Designing a helical minibinder against a DRTGG domain-containing protein

The target is a DRTGG domain-containing protein from a Clostridiaceae bacterium, and the sequence shown may be only one domain of it. The binder is an 85-residue helical minibinder. Every structure and every outcome below was computed, and nothing has been tested at the bench, so each effect is a model's prediction.

Target sequence: MAYQINHPLKVEEVISALSLNLITDIYDNREVSTGYCCDMLSWVISKLEATACWFTILNSLNVIAVATLSDCPMVVITECEGQIDPNVIVKAKEERVVICSTPMNSFMAACALHNLFNSSSED
Starting binder sequence: NKITKKLLIKLFKELVKVRKEVEGDEELRRKMRKRLDRIEKLLWEVLNKGESEEKVEEIVKLFEELAELYDEVKEFVKELKEELN

The two are predicted to dock like this:
């Protein structure tokens, strides 16, 4: 079952449009065509799609491990002003995992992403 | 290493599937809870710290014990043993 969108986005476009705080680098500026909101890491491993922007309130090393295993294009840590354990940041950079933060909760961030997927270029 | 990235994902998927399938059966959930929790702990250890022969053997043994309690796990155990050989 596929989530329907008008157009995919690049990681850079998502960051800019949602005003996300970029913690790492963008690296390959991969495509994003869906989103996923989940804080139960074993469920994320089971369900996360390869082109999903992953929204989570978690900010631990296990988030990096899951993102690496799942090869997701970006992680957005929600309800987060940007205070993240330096060890998590170092690991994310080593594994080339894109980490962003936002003060938005996951619902608001996901809604913003949805609107972006279905916006026109004039929006 | 016997547990590849793909096999590790399959192990997590099976764990999630089993927990979901038994959530509505209180007696079965109670009987399986400790084993499911131990398997999950071992999978996290493999992901974060790497495998050992003891961890691999314990994961297989625990899934075998789950299969004795819940028939739907039997096919996965067969596949797991084939992939580890």
């Amino acid at each position: 079952m596929a989530y329907q969108i008008n157009h995919p986005l690049k990681v850079e476009e998502v960051i800019s449009a949602l005003s996300l705080n970029l913690i790492t680098d963008i690296y390959d500026n991969r495509e994003v065509s869906t989103g996923y909101c989940c804080d139960m890491l074993s469920w994320v491993i089971s369900k996360l799609e390869a082109t999903a922007c992953w929204f989570t309130i978690l900010n631990s090393l296990n988030v990096i491990a899951v993102a690496t295993l799942s090869d997701c294009p970006m992680v957005v840590i929600t309800e987060c002003e940007g205070q993240i354990d330096p060890n998590v940041i170092v690991k994310a950079k080593e594994e080339r995992v894109v980490i962003c933060s936002t003060p938005m909760n996951s619902f608001m961030a996901a809604c913003a992403l949805h609107n972006l997927f279905n916006s026109s270029s004039e929006d | 290493n016997k547990i590849t990235k793909k096999l590790l994902i399959k192990l997590f998927k099976e764990l999630v599937k089993v927990r979901k399938e038994v959530e509505g059966d209180e007696e079965l959930r109670r009987k399986m809870r400790k084993r499911l929790d131990r398997i999950e702990k071992l999978l996290w250890e493999v992901l974060n710290k790497g495998e050992s022969e003891e961890k691999v053997e314990e994961i297989v043994k625990l899934f075998e014990e789950l299969a004795e309690l819940y028939d739907e796990v039997k096919e996965f155990v067969k596949e797991l043993k084939e992939e580890l050989n």

The site lies on two stretches of target helix. One carries L41, S42, W43, I45, S46 and K47, and the other carries L61, N62, A65, V66 and L69. The surface is largely nonpolar, with polar serines and an asparagine among the greasy residues and a basic lysine at one edge. In the starting design, binder helix 1 reached it through K5, I9, F12, K13 and V16, and helix 2 through W44, L47 and N48. Each variant below was built on the incumbent, the best design so far, and compared with it.

1. The first variant combined F to Y at position 12 with K to E at position 20, both on binder helix 1. The predicted effect was positive and large, and the variant became the incumbent. Y12 kept F12's contacts with target S42 and I45. K20 had only grazed target W43, whereas E20 hydrogen-bonded to W43, lay against it and formed a salt bridge with target K47. Opposite charges probably suit this edge of the site, although the two mutations were not separated.

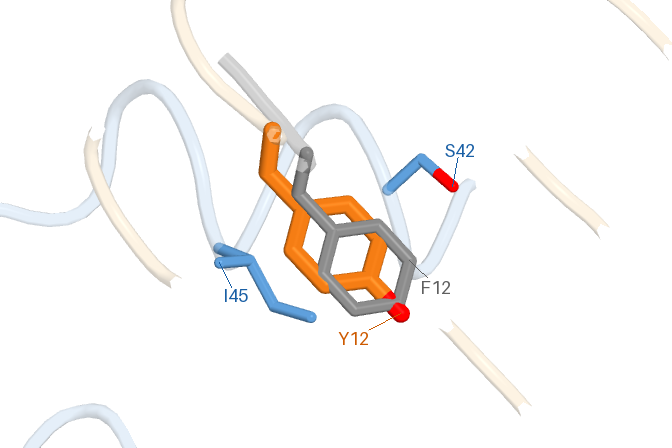
F to Y at position 12 of the binder, near target residues S42 and I45; the old side chain is gray, the new one orange and the target blue. Only one of the repeated predictions is pictured each time, with dashes for its possible hydrogen bonds; the text follows the consensus of the predictions, so the two can differ.

2. The next variant carried K to E at position 5 and E to Q at position 40. Predicted binding was far weaker, and the incumbent stayed. K5 had rested on target L69, and E40, on helix 2, had hydrogen-bonded to target S42. The model gave no reliable pose for the variant, so its new contacts cannot be read. Reversing the charge at position 5 may have hurt, but the change at position 40 could share the blame.

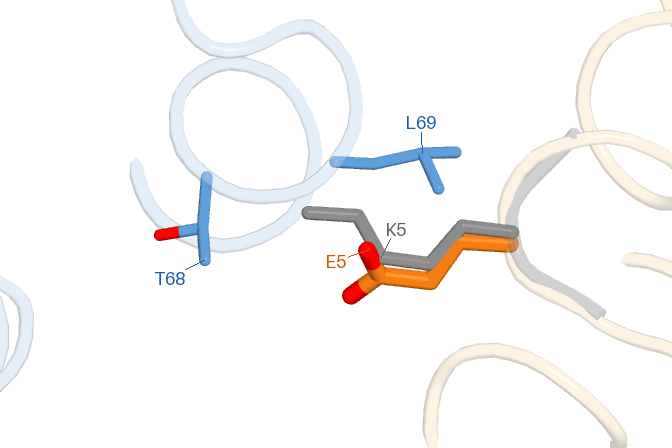
K to E at position 5, laid onto the earlier design's pose, with target residues T68 and L69.

3. A single mutation followed on helix 2, N to M at position 48. Predicted binding was stronger, and the variant became the incumbent. N48 had only skirted target N62 and A65, while M48 lay firmly against A65. Nearby, W44 gained contact with N62 and L47 lost its contact with A65. A longer, nonpolar side chain probably suits the alanine better than a short amide does.

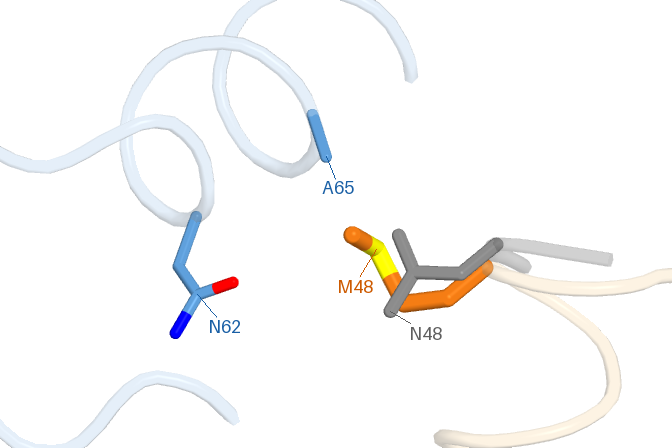
N to M at position 48, with target residues N62 and A65.

4. This variant placed histidine at two helix 1 positions, Y to H at 12 and E to H at 20. The predicted effect was strongly negative, and the incumbent was kept. Y12 had covered S42 and I45 of the target, and E20 had bonded to W43 and K47. No trustworthy pose emerged for the pair. Losing the negative charge opposite K47 is a plausible cause, but the mutations were tested only together.

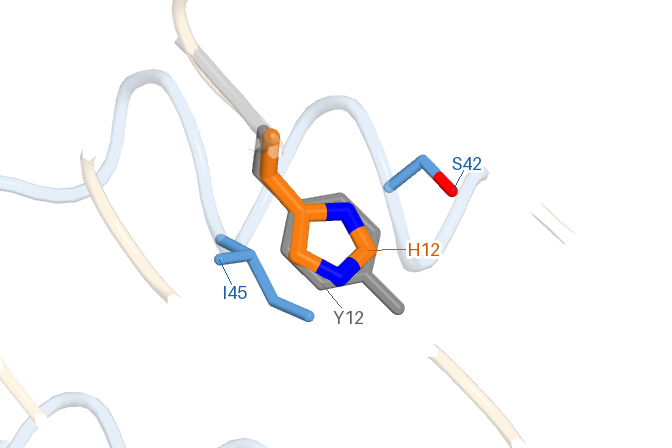
Y to H at position 12, with target residues S42 and I45.

5. Two leucines were changed here, L to G at position 43 on helix 2 and L to V at position 66 on helix 3. Predicted binding was much weaker, and the variant was set aside. Neither position touched the target before or after, and L47 even regained A65, so the interface contacts do not explain the loss. Glycine is flexible and has no side chain, so the binder's own helix may have suffered.

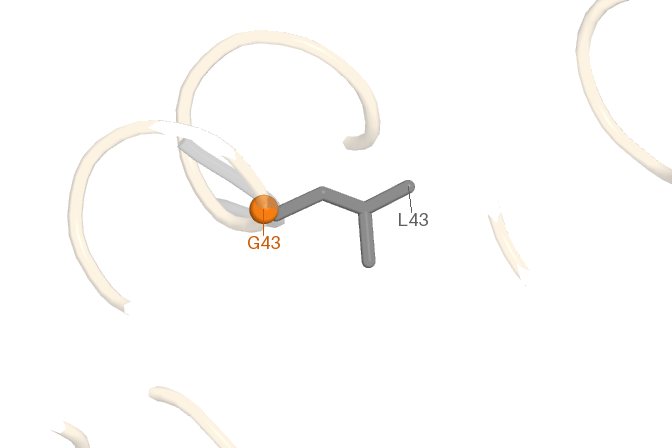
L to G at position 43, with no target residue close enough to be drawn.

6. Three mutations came together: K to E at position 5, E to F at position 20 and E to W at position 40. The model predicted a large negative effect, and the incumbent did not change. The replaced side chains had touched L69, bonded to W43 and K47, and bonded to S42, respectively. The variant had no dependable pose. All three mutations altered charge at the interface, which may be the common fault, but none can be singled out.

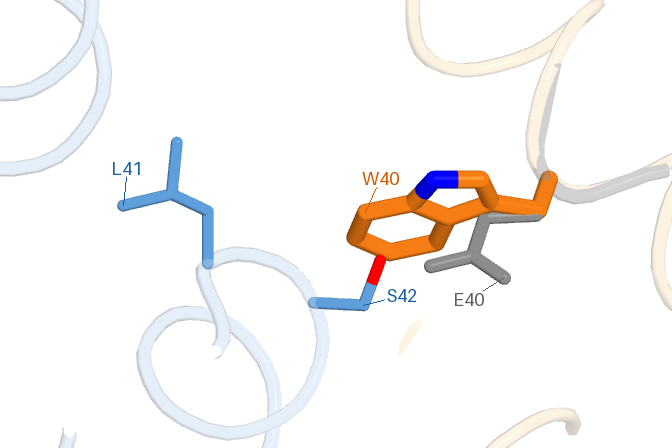
E to W at position 40, laid onto the earlier design's pose, with target residues L41 and S42.

7. W to M at position 44, on helix 2, was tested alone. Predicted binding was far weaker, and the incumbent remained. W44 had spanned target L41, N62 and V66. The methionine variant yielded no pose firm enough to interpret. Losing the broad aromatic surface is a reasonable explanation for this background.

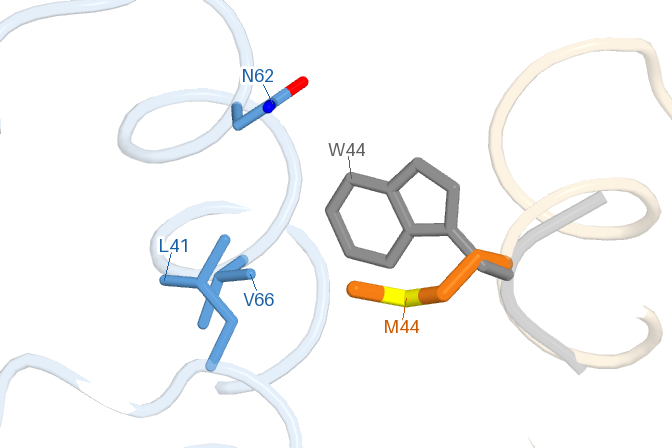
W to M at position 44, laid onto the earlier design's pose, with target residues L41, N62 and V66.

8. The same tryptophan was then replaced by leucine, W to L at position 44. Again the predicted effect was negative and large, and the variant was not carried forward. The contacts at stake were the same three, L41, N62 and V66, and again no pose could be relied on. Leucine is nonpolar but much smaller than tryptophan, so lost coverage is again the likely reason.

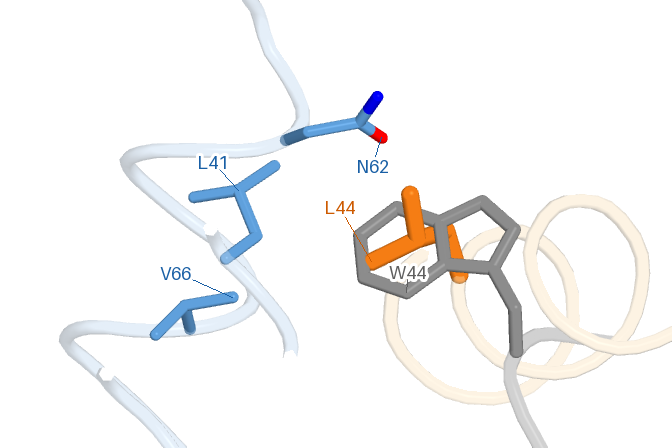
W to L at position 44, with target residues L41, N62 and V66.

9. R to K at position 33, on helix 2, left predicted binding essentially unchanged, and the incumbent was retained. Neither side chain had a steady contact with the target. The swap also preserved the positive charge, which fits the neutral result.

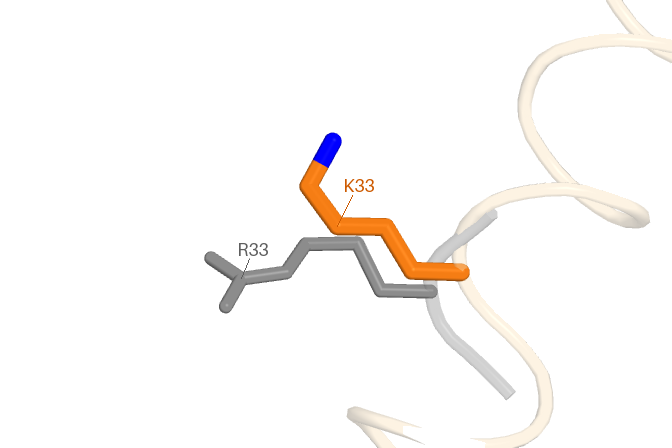
R to K at position 33, with no target residue close enough to be drawn.

10. This variant joined R to M at position 19 with E to D at position 40. Predicted binding was much weaker, so the incumbent stood. R19 had lain against target W43, and E40 had hydrogen-bonded to S42. The new pose was too uncertain to show what replaced those contacts. Methionine removes a positive charge and aspartate shortens the acid, and this variant alone cannot say which mattered.

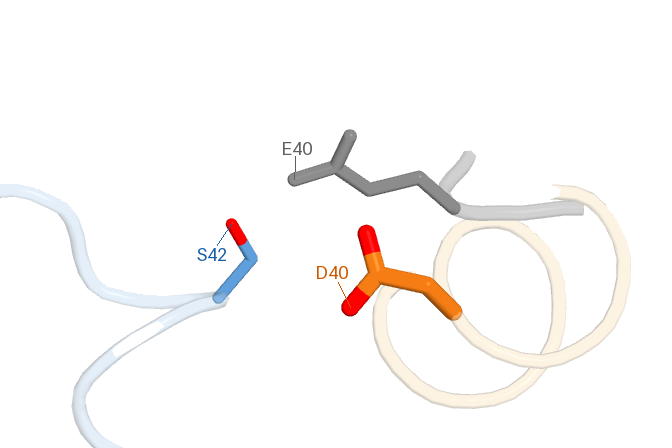
E to D at position 40, with target residue S42.

11. W to M at position 44 returned, now with D to P at position 71 and E to K at position 82, both on helix 4. This time the predicted effect was positive, and the variant became the incumbent. M44 touched only L41, but L47 regained A65 and M48 added L61 and N62. Positions 71 and 82 had no steady target contact. The same methionine had failed alone, so the benefit depended on its company, and the contacts do not show how the helix 4 changes contributed.

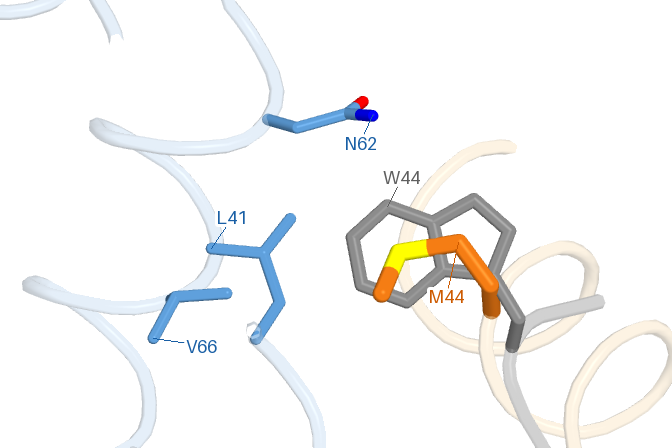
W to M at position 44, with target residues L41, N62 and V66.

12. R to K at position 33, E to D at position 40 and L to N at position 62 were combined next. Predicted binding was about the same, and the incumbent was kept. D40 lost the hydrogen bond to S42 and merely brushed it, probably because aspartate is shorter, and M48 lost A65. Positions 33 and 62 made no steady target contact. In this background, then, the bond from position 40 seemed dispensable.

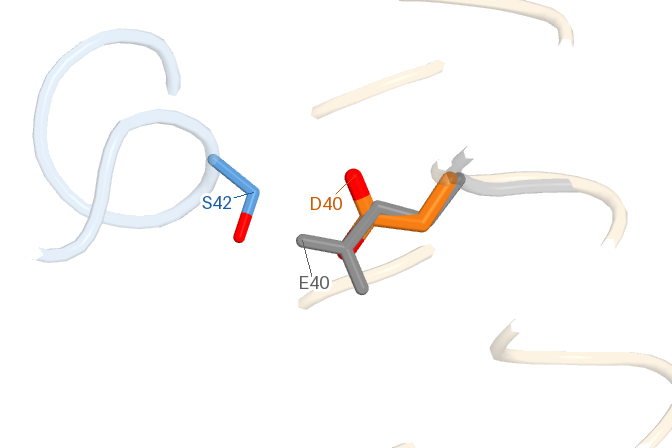
E to D at position 40, with target residue S42.

13. On helix 1, K to Y at position 13 was paired with E to R at position 20. The predicted effect was strongly negative, and the incumbent held. Y13 still lay against target S46 but lost the hydrogen bond that K13 had made to its backbone. R20 rested on W43 but gave up the salt bridge with K47, and R19 and M48 lost W43 and A65. Placing a positive charge near K47 probably hurt, though the tyrosine may also have contributed.

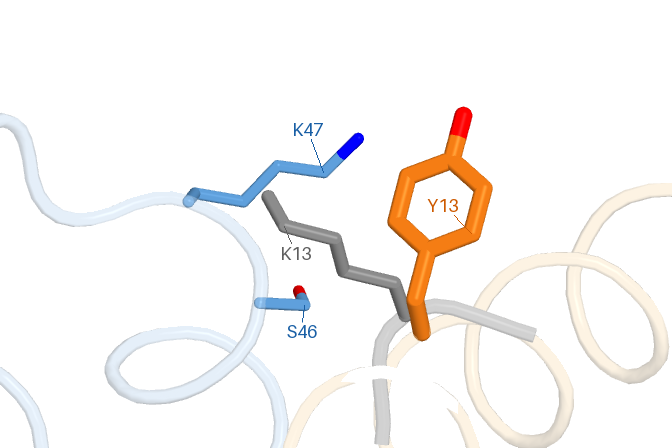
K to Y at position 13, with target residues S46 and K47.

14. L to I at position 47, on helix 2, was a single mutation, and it made predicted binding far weaker. The incumbent was unchanged. L47 had touched A65 and L69, while I47 kept only L69. Isoleucine is just as greasy but branches closer to the backbone, so shape probably matters here. The missing A65 contact is not a full explanation, since variant 3 lost it too and still improved.

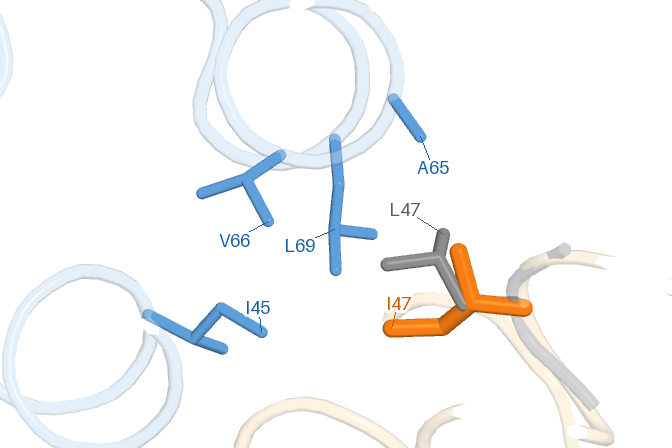
L to I at position 47, with target residues I45, A65, V66 and L69.

15. V to I at position 16, E to Q at position 20 and M to V at position 48 were tested together. Predicted binding was much weaker, and the incumbent stayed in place. I16 kept V16's contacts with S42, W43 and S46. Q20 touched W43 but lost the salt bridge with K47, and V48 lost L61 and only skimmed N62 and A65. R19 also left W43. The lost charge and the shorter side chain are both plausible causes.

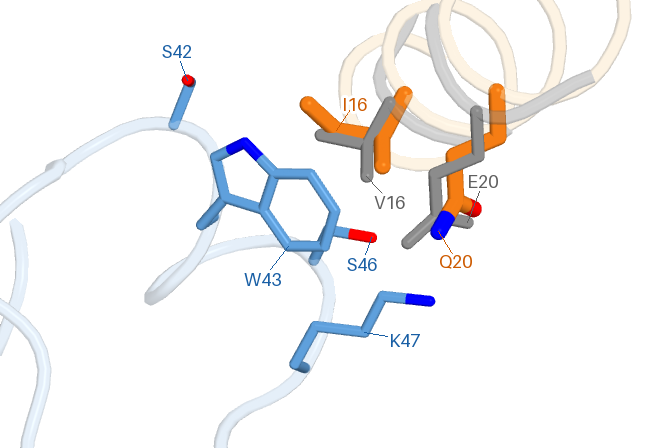
V to I at position 16 and E to Q at position 20, with target residues S42, W43, S46 and K47.

16. This helix 1 variant carried L to Q at position 8 and E to I at position 20. The predicted effect was negative and large, and the incumbent was not replaced. L8 had rested on L69, which Q8 hardly reached. I20 lay against W43 without the salt bridge to K47, and M48 lost A65. A polar group facing a leucine and a missing charge beside a lysine may both have cost binding.

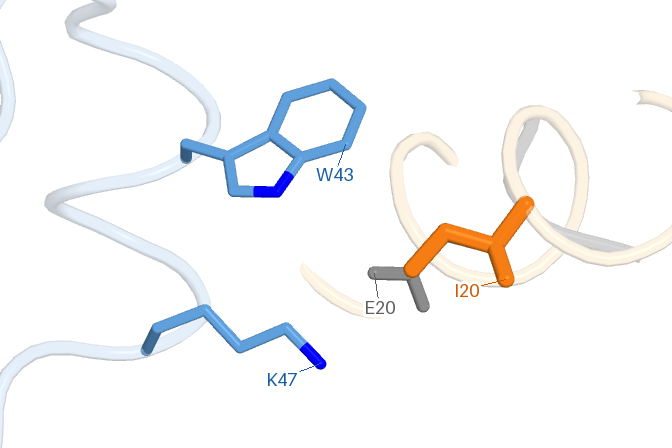
E to I at position 20, with target residues W43 and K47.

17. V to T at position 18, E to D at position 40 and V to T at position 56 gave no real change in predicted binding, and the incumbent was kept. Positions 18 and 56 had no steady contact with the target. D40 again lost the hydrogen bond to S42 and stayed only at its margin. The aspartate was probably tolerated, as in variant 12.

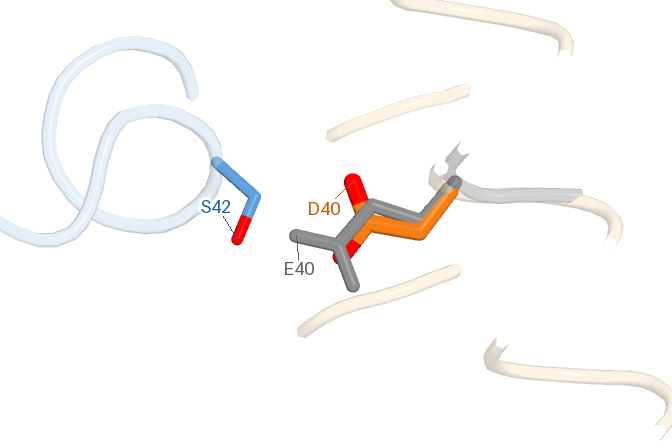
E to D at position 40, with target residue S42.

The overall best design was therefore variant 11, with predicted binding far stronger than that of the starting design.

Final binder sequence: NKITKKLLIKLYKELVKVREEVEGDEELRRKMRKRLDRIEKLLMEVLMKGESEEKVEEIVKLFEELAELYPEVKEFVKELKKELN

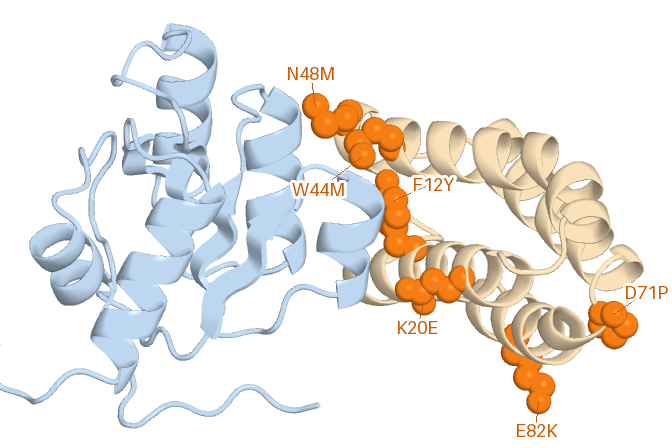
The whole final complex, target pale blue and binder pale orange, with the side chains that differ from the start as orange spheres.

What this target wants from a binder, as far as the predictions go, is a nonpolar two-helix face with well-placed charge at its edges. On helix 1, they favor leucine at 8 and isoleucine at 9 against L69, an aromatic residue at 12 over S42 and I45, and valine at 16. K13 and R19 are worth keeping beside S46 and W43. Glutamate at 20 is the clearest charge preference: every replacement tried there accompanied a large loss, though always alongside other mutations. Lysine at 5 also looks safer than glutamate, with the same caution.

On helix 2, the predictions favor leucine at 47, where even isoleucine failed alone, and methionine at 48, which improved on asparagine alone. Position 44 depends on context: methionine failed alone but succeeded alongside the helix 4 changes. Position 40 accepts glutamate, and apparently aspartate in the final background. The main things to avoid are positive charge near K47, polar groups facing L69, and glycine within the binder's helices, where a loss may not show in the contacts.